The starting design is a nanobody that rests against a DUF4258 domain-containing protein from Ignavibacteriota, mainly through its CDR2 and CDR3 loops. All structures and outcomes here are model predictions, and experiments might show different effects on binding.

Target: MKSITLIKYTRHSKRRLKLYNISESEVELIIKFGTKVEVEGNKYESIYHFDDKILPLKVVYKVIGNDYIILTSYPLKRGIEK

Starting nanobody: EVQLQASGGGLVQAGGSLRLSCAASGSNFQIVTMAWYRQSPGKERELVAKSGLLGITYADSVKGRFTISNDAAKNTVDLQMNSLKPEDTAVYYCNAFYIRGGSPYGKLRDVWGQGTQVTVSS

Predicted structure:
Amino acid sequence: MKSITLIKYTRHSKRRLKLYNISESEVELIIKFGTKVEVEGNKYESIYHFDDKILPLKVVYKVIGNDYIILTSYPLKRGIEK
Amino acid sequence: EVQLQASGGGLVQAGGSLRLSCAASGSNFQIVTMAWYRQSPGKERELVAKSGLLGITYADSVKGRFTISNDAAKNTVDLQMNSLKPEDTAVYYCNAFYIRGGSPYGKLRDVWGQGTQVTVSS
Repeated sequence: MKSITLIKYTRHSKRRLKLYNISESEVELIIKFGTKVEVEGNKYESIYHFDDKILPLKVVYKVIGNDYIILTSYPLKRGIEK
Repeated sequence: EVQLQASGGGLVQAGGSLRLSCAASGSNFQIVTMAWYRQSPGKERELVAKSGLLGITYADSVKGRFTISNDAAKNTVDLQMNSLKPEDTAVYYCNAFYIRGGSPYGKLRDVWGQGTQVTVSS
């Protein structure tokens, strides 16, 4: 039985998801199974490369208790493009 | 080739309850998420509830009244709708995201069920 989780998408992240055609299910998959790096405090980056996509996708988010705040998401270009 | 079969809609009086059910069928697939959406005339389709990888999510308008539950062994998701209001009147759609085969994460695919009408009279 899964617990109830609040997942908030900032206005910026909603715009990014629409711009890059990234679904919320893809965001959750990237968070669940991607390579994670703690950036600062409770802020994380997770990166996952789906087999059928040209570029890896990144999700930047915060974790507060069991809840998530999605800050942004986008495809990576040649490594360091953010 | 994955198909969703939704059932359970109908006409109910305000304050009443309905239970929607959605089952995924097909071969060689693994469900990632299952969700219920709804669409009222003149409005965009909106998320109602999702059984996702990180947990369960509800729209604010249904919290405390609707409960999503899933049975992973049967690839089903149910939506128990209590304390129904006329504003809940909509076509309800189930949606699933899945992957095919044993590949850990190839192409993530989605599928939509046929809508089922829920009508709540005052």

Residues are numbered sequentially along each chain, not by an antibody scheme, and belong to the binder unless identified as the target's.

CDR2 runs beside the target's N-terminal segment, where Ile56 pairs backbone to backbone with target Ser3 and Thr5. Leu53 and Leu54 lie against a target helix, whose Glu24 and Glu28 form salt bridges with Lys50. Thr33 of CDR1 and Phe97 and Leu108 of CDR3 gather around target Ser25, while Tyr105 and Lys107 reach the target's Tyr48 to Asp52 stretch. This is the first working design, and each variant is compared with the working design of the moment.

## Design 1: Leu54Met + Lys107Ala

Leu54 nestles among target Ile7, Glu28, Ile31 and Tyr68, and Lys107 lies against target Asp52. The pair is computed to be unfavorable and is dropped. No reliable pose emerges, so the cause is uncertain: methionine may fill the hydrophobic patch less snugly, or the acidic loop may miss its positive neighbor.

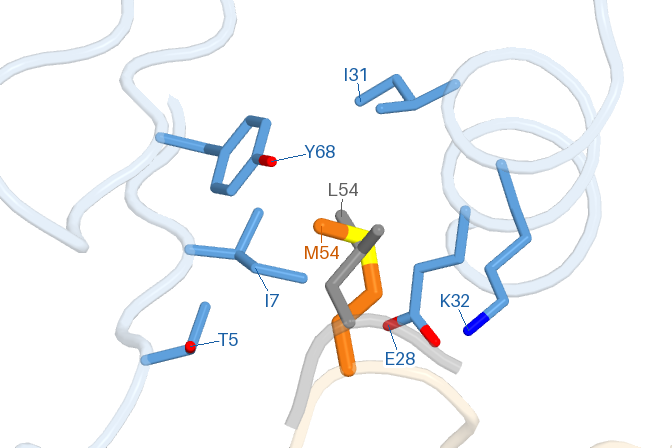
Leu54Met near target Ile7, Glu28, Ile31 and Tyr68, with the old side chain gray, the new one orange and target residues blue. Each close-up shows one of several predicted models, with close polar atoms joined by dashes; the text follows the consensus of the predictions, so the two can differ.

## Design 2: Ser51Gly + Tyr58Ala

Ser51 grazes target Lys2, and Tyr58 covers target Ile4. The modelled interface deteriorates, and the starting design stays. Neither new residue keeps a lasting contact. Ile56 shifts from target Lys2 to Ile4, and Lys50 loses its salt bridge to target Glu28, suggesting that a looser CDR2 settles differently.

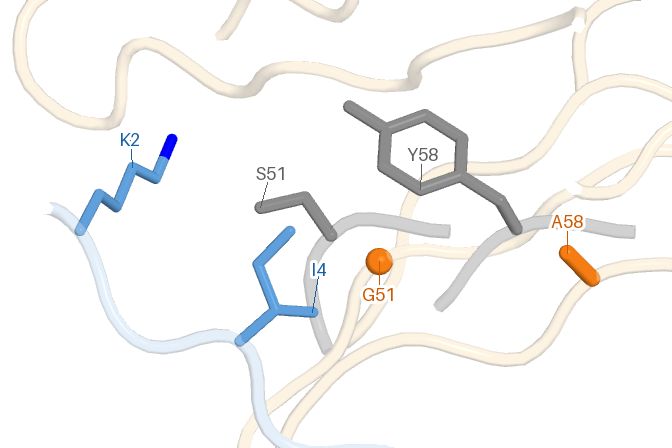
Ser51Gly and Tyr58Ala beside target Lys2 and Ile4.

## Design 3: Tyr58Asn + Leu108Ala

Tyr58 again starts on target Ile4, while Leu108 spans target Ser25, Glu26 and Leu29. Together these substitutions are computed to be unfavorable and are set aside. Asn58 only brushes its partner, and Ala108 falls out of contact. Small gains nearby apparently cannot replace the lost nonpolar surface.

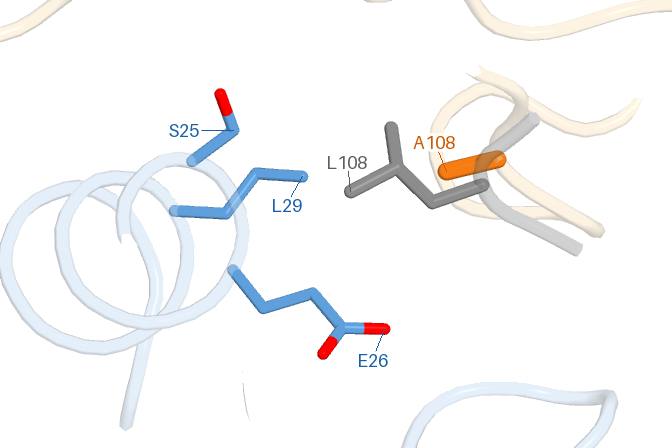
Leu108Ala opposite target Ser25, Glu26 and Leu29.

## Design 4: Gly106Ser + Lys107Arg

Gly106 sits lightly against target Phe50 and Asp51, next to the contact between Lys107 and target Asp52. Here the modelled interface deteriorates sharply, and the working design is unchanged. The variant has no dependable placement. Since arginine preserves the charge, added bulk or lost glycine flexibility is a plausible cause.

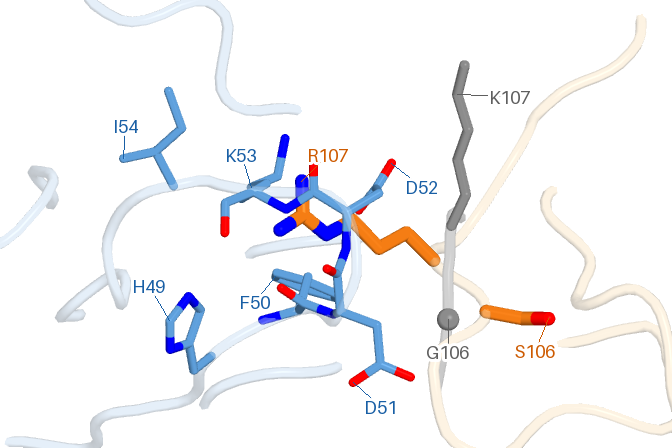
Gly106Ser and Lys107Arg laid onto the earlier pose, near target Phe50, Asp51 and Asp52.

## Design 5: Leu54Ala + Ile56Met

Leu54 fills the patch around target Ile7 and Ile31, and Ile56 leans on target Lys2 while pairing with the nearby backbone. The combination is computed to be strongly unfavorable and is discarded. Its position on the target is unresolved. Alanine probably leaves the patch uncovered, and methionine may support an extended backbone less well than isoleucine.

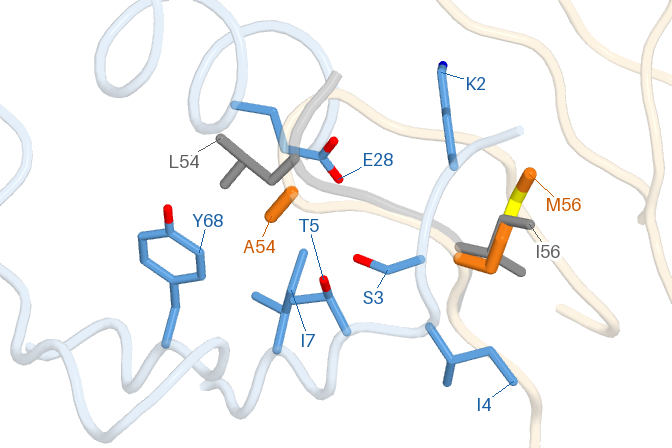
Leu54Ala and Ile56Met laid onto the earlier pose, near target Lys2, Thr5, Ile7 and Tyr68.

## Design 6: Gly52Ser + Tyr105Arg

The backbone of Gly52 hydrogen-bonds to target Lys2. Tyr105 rests on target Phe33 and Tyr48 and pairs its backbone with target Asp51. The modelled interface improves, making this the working design.

Ser52 keeps the backbone bond and adds a hydrogen bond to target Glu28. Arg105 gives up target Phe33 but retains the other contacts, gaining a backbone bond to target Tyr48 and a side-chain bond to the backbone of target His49. Both residues offer hydrogen-bond donors to a surface rich in acceptors, which may explain the gain, though their shares cannot be separated.

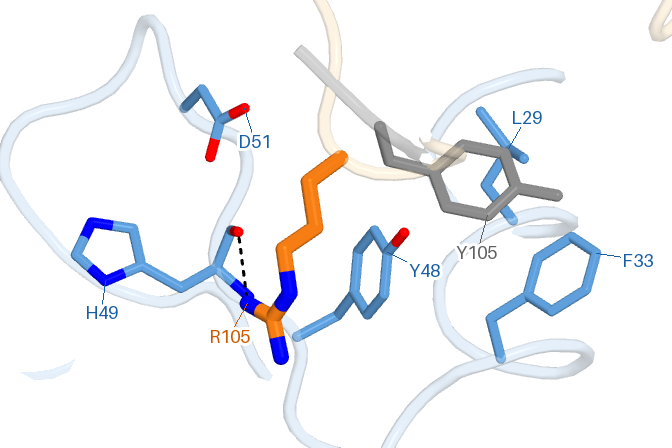
Tyr105Arg among target Phe33, Tyr48, His49 and Asp51.

## Design 7: Phe97Met + Leu108Ala

Both Phe97 and Leu108 touch target Ser25, with the leucine extending to target Glu26 and Leu29. The change is computed to be unfavorable and is not kept. Met97 preserves its contact, but Ala108 hardly reaches target Leu29, and Thr33 loses its hydrogen bond to target Ser25. As in design 3, alanine seems too short to cover the helix.

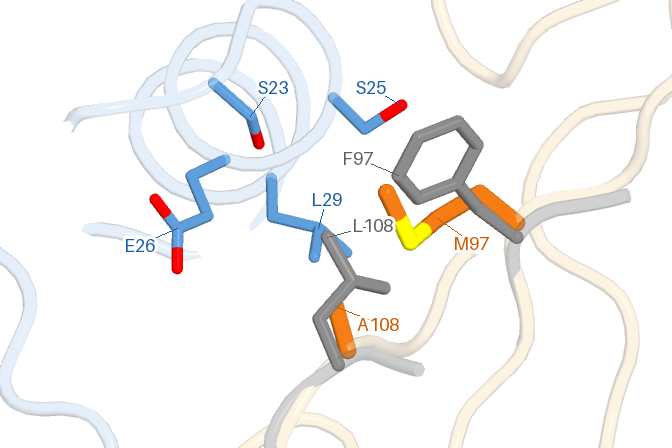
Phe97Met and Leu108Ala facing target Ser25, Glu26 and Leu29.

## Design 8: Leu54Val + Arg105Tyr

Leu54 holds the patch around target Ile7 and Ile31, and Arg105 engages target Tyr48, His49 and Asp51. With both replaced, the modelled interface deteriorates greatly, so design 6 remains. No convincing pose is found. Valine's shorter reach and the loss of arginine's donors may each contribute.

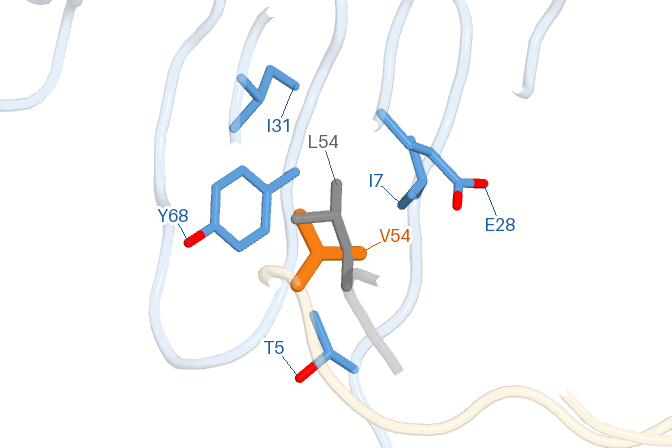
Leu54Val near target Ile7, Glu28, Ile31 and Tyr68.

## Design 9: Leu54Phe + Phe97Ser

Besides filling its patch, Leu54 makes backbone hydrogen bonds to target Thr5 and Glu28. Phe97 lies on target Ser25. This pair is computed to be unfavorable and goes no further. Ser97 hydrogen-bonds to target Ser25, and Phe54 still occupies the patch, but its backbone bonds vanish, as do several CDR2 contacts with target Lys2. The larger ring may displace the loop.

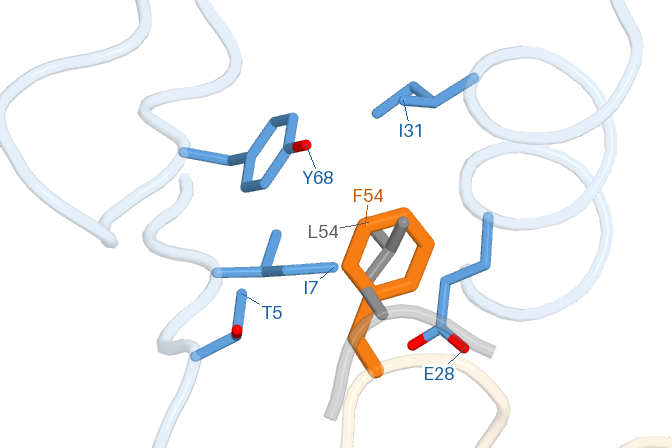
Leu54Phe against target Thr5, Ile7, Ile31 and Tyr68.

## Design 10: Ile56Asp + Lys107His

Ile56 contacts target Lys2, Ser3 and Thr5, and Lys107 meets target Asp52. The modelled interface deteriorates, leaving design 6 in place. Both new residues keep these contacts, and His107 even hydrogen-bonds to its partner, so the local contacts do not explain the result. Hydrogen bonds lost at Leu54 and Thr57 hint at a shift in CDR2.

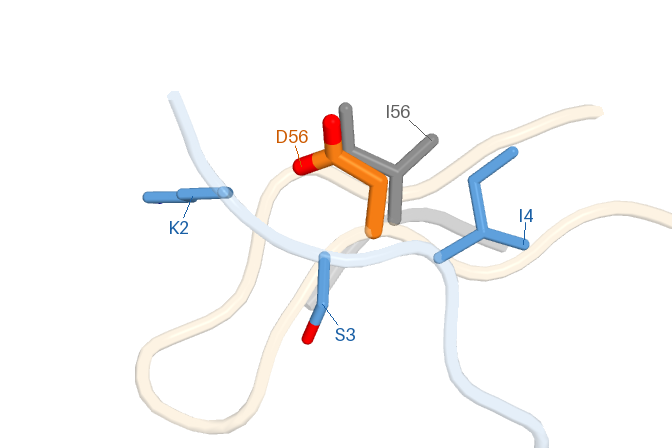
Ile56Asp beside target Lys2, Ser3 and Ile4.

## Design 11: Gly55Ser + Phe97Asp

Gly55 skims target Lys2, Ser3 and Thr5, while Phe97 offers target Ser25 only a nonpolar face. The substitutions are computed to be favorable, and both enter the working design.

Ser55 hydrogen-bonds to the backbone of target Thr5 and touches target Ile7. Asp97 both contacts and hydrogen-bonds to target Ser25. These gains seem to outweigh the loss of the salt bridge from Lys50 to target Glu28 and of backbone bonds at Leu54 and Ile56. Ser97 also bonded to target Ser25 in design 9, so that bond alone does not ensure a gain.

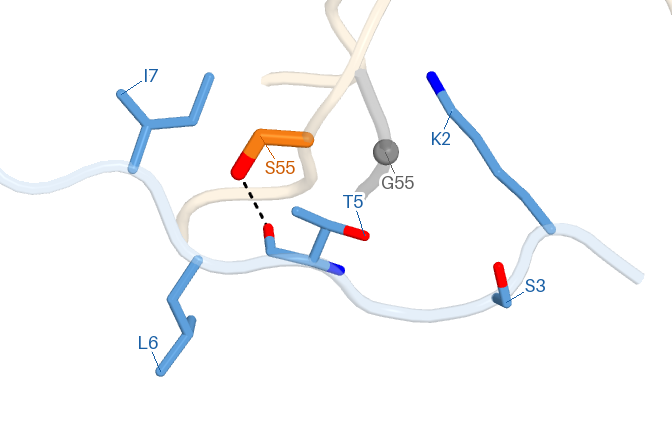
Gly55Ser alongside target Ser3, Thr5 and Ile7.

## Design 12: Ser52Gly + Arg105Tyr

Ser52 bonds to target Glu28 and Arg105 to the backbone of target His49, and both return to their starting identities. The modelled interface deteriorates markedly, and design 11 stands. Tyr105 keeps its contacts with target Tyr48 and Asp51, but both side-chain hydrogen bonds disappear. Ser55 turns from target Thr5 to Glu28. This supports the value of the pair from design 6 without distinguishing its members.

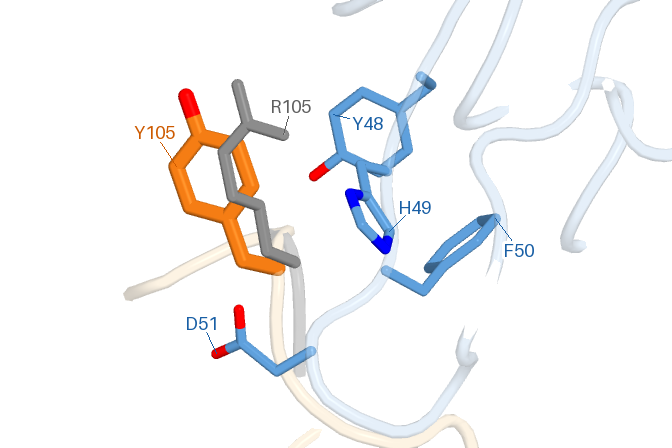
Arg105Tyr beside target Tyr48, His49 and Asp51.

## Design 13: Val32Met + Leu108Gln

Val32 now rests on target Leu29, and Leu108 on target Ser25. Replacing them is computed to be highly unfavorable, and neither substitution is retained. The binder cannot be placed with confidence. A longer residue at 32 might crowd the helix, while a polar amide at 108 might cover it poorly.

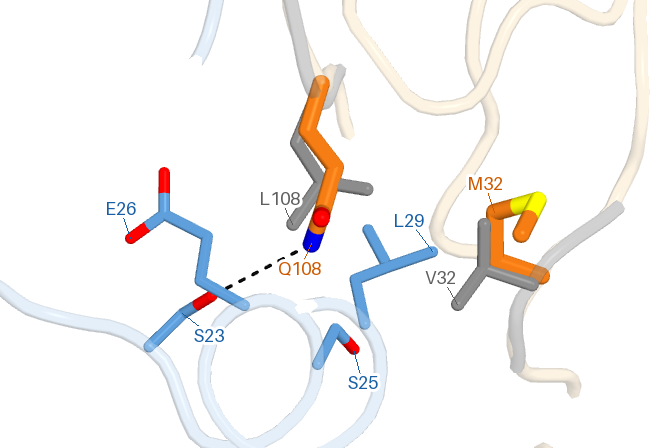
Val32Met and Leu108Gln near target Ser25, Glu26 and Leu29.

## Design 14: Ser55Thr + Ile99Tyr

Ser55 touches target Ile7 and bonds to the backbone of target Thr5, while Ile99 contacts target Leu29. The modelled interface improves, and this becomes the working design. Thr55 keeps serine's contacts, Tyr99 makes no persistent one, and Leu54 leaves target Tyr68. The contacts therefore offer no clear explanation, although threonine's methyl group could steady the loop.

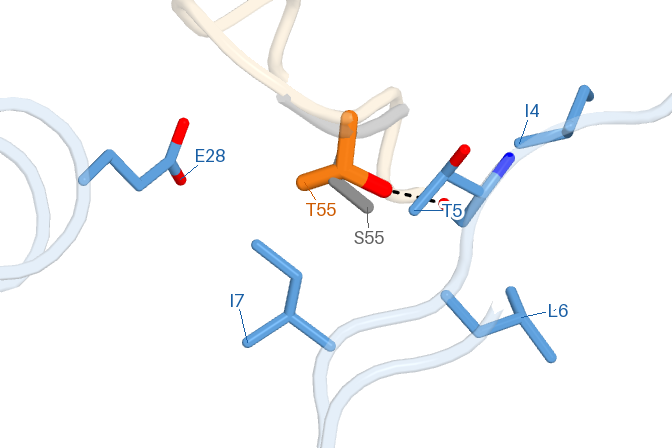
Ser55Thr next to target Thr5, Ile7 and Glu28.

## Design 15: Leu53Tyr + Arg105Lys

Leu53 lies across target Glu28, Leu29 and Lys32, and Arg105 adjoins target Tyr48 and Asp51. The outcome is computed to be very unfavorable, so design 14 is retained. Tyr53 loses target Glu28, including a backbone hydrogen bond, and both Lys105 and Pro104 lose their backbone bonds to target Tyr48. The ring may fit the helix poorly, and positive charge alone may not substitute for arginine's flat guanidinium group.

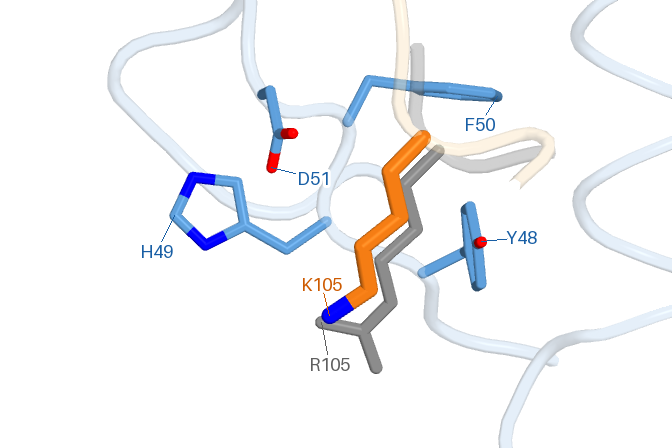
Arg105Lys near target Tyr48, His49 and Asp51.

## Design 16: Thr33Ala + Gly106Met

Thr33 hydrogen-bonds to target Ser25, and Gly106 makes only glancing contact with target Phe50 and Asp51. The modelled interface deteriorates, and the pair is dropped. Ala33 cannot make the bond, Met106 gains nothing from its length, and Lys50 loses its salt bridge to target Glu24. A weakened polar network on the helix is a likely cause.

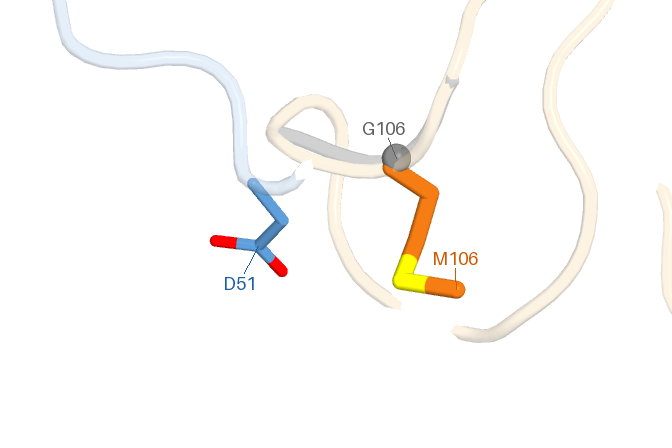
Gly106Met beside target Asp51.

## Design 17: Thr33Ile + Ser52Asp

The hydroxyls of Thr33 and Ser52 bond to target Ser25 and Glu28, respectively. Exchanging them is computed to be strongly unfavorable, and the working design stays. No trustworthy pose results. Isoleucine has no hydroxyl, and aspartate would probably be repelled by the glutamate it faces.

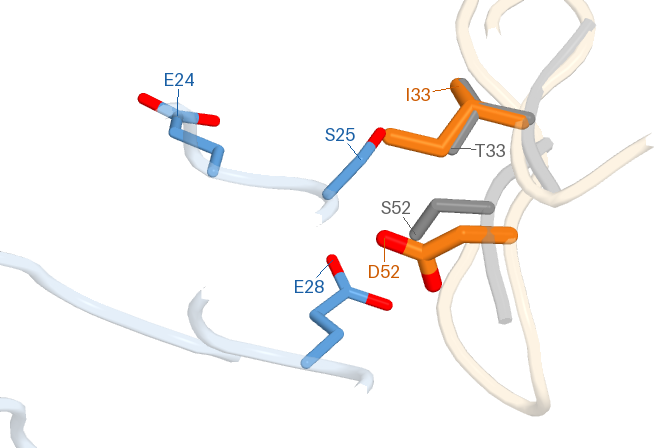
Thr33Ile and Ser52Asp laid onto the earlier pose, near target Glu24, Ser25 and Glu28.

## The resulting design

Design 14 is the best overall, carrying Gly52Ser + Gly55Thr + Phe97Asp + Ile99Tyr + Tyr105Arg. It is computed to be far more favorable than the start, though its interface is predicted with only moderate confidence.

Final nanobody: EVQLQASGGGLVQAGGSLRLSCAASGSNFQIVTMAWYRQSPGKERELVAKSSLLTITYADSVKGRFTISNDAAKNTVDLQMNSLKPEDTAVYYCNADYYRGGSPRGKLRDVWGQGTQVTVSS

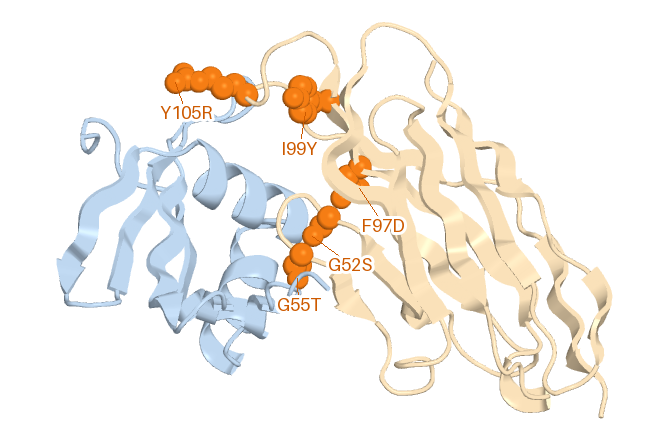
The final complex, with the target pale blue, the binder pale orange and side chains that differ from the start as orange spheres.

## What this target wants

The predictions favor nonpolar cover on the target helix, surrounded by well-placed polar groups. Leu53, Leu54, Val32 and Leu108 supply the cover, with Leu54 reaching between target Ile7 and Ile31. The polar groups are small hydroxyl residues at 33, 52 and 55, facing target Ser25, Glu28 and the Thr5 backbone, together with Asp97 at target Ser25 and Lys50 at target Glu24. Along the target's Tyr48 to Asp52 stretch, the preferred arrangement is Arg105, Gly106 and Lys107.

The predictions argue against resizing Leu53 or Leu54, making position 108 small or polar, removing the hydroxyl at 33, placing an acid opposite target Glu28, or exchanging Arg105 for tyrosine or lysine. Because every design changes two positions, each single-residue preference remains an inference.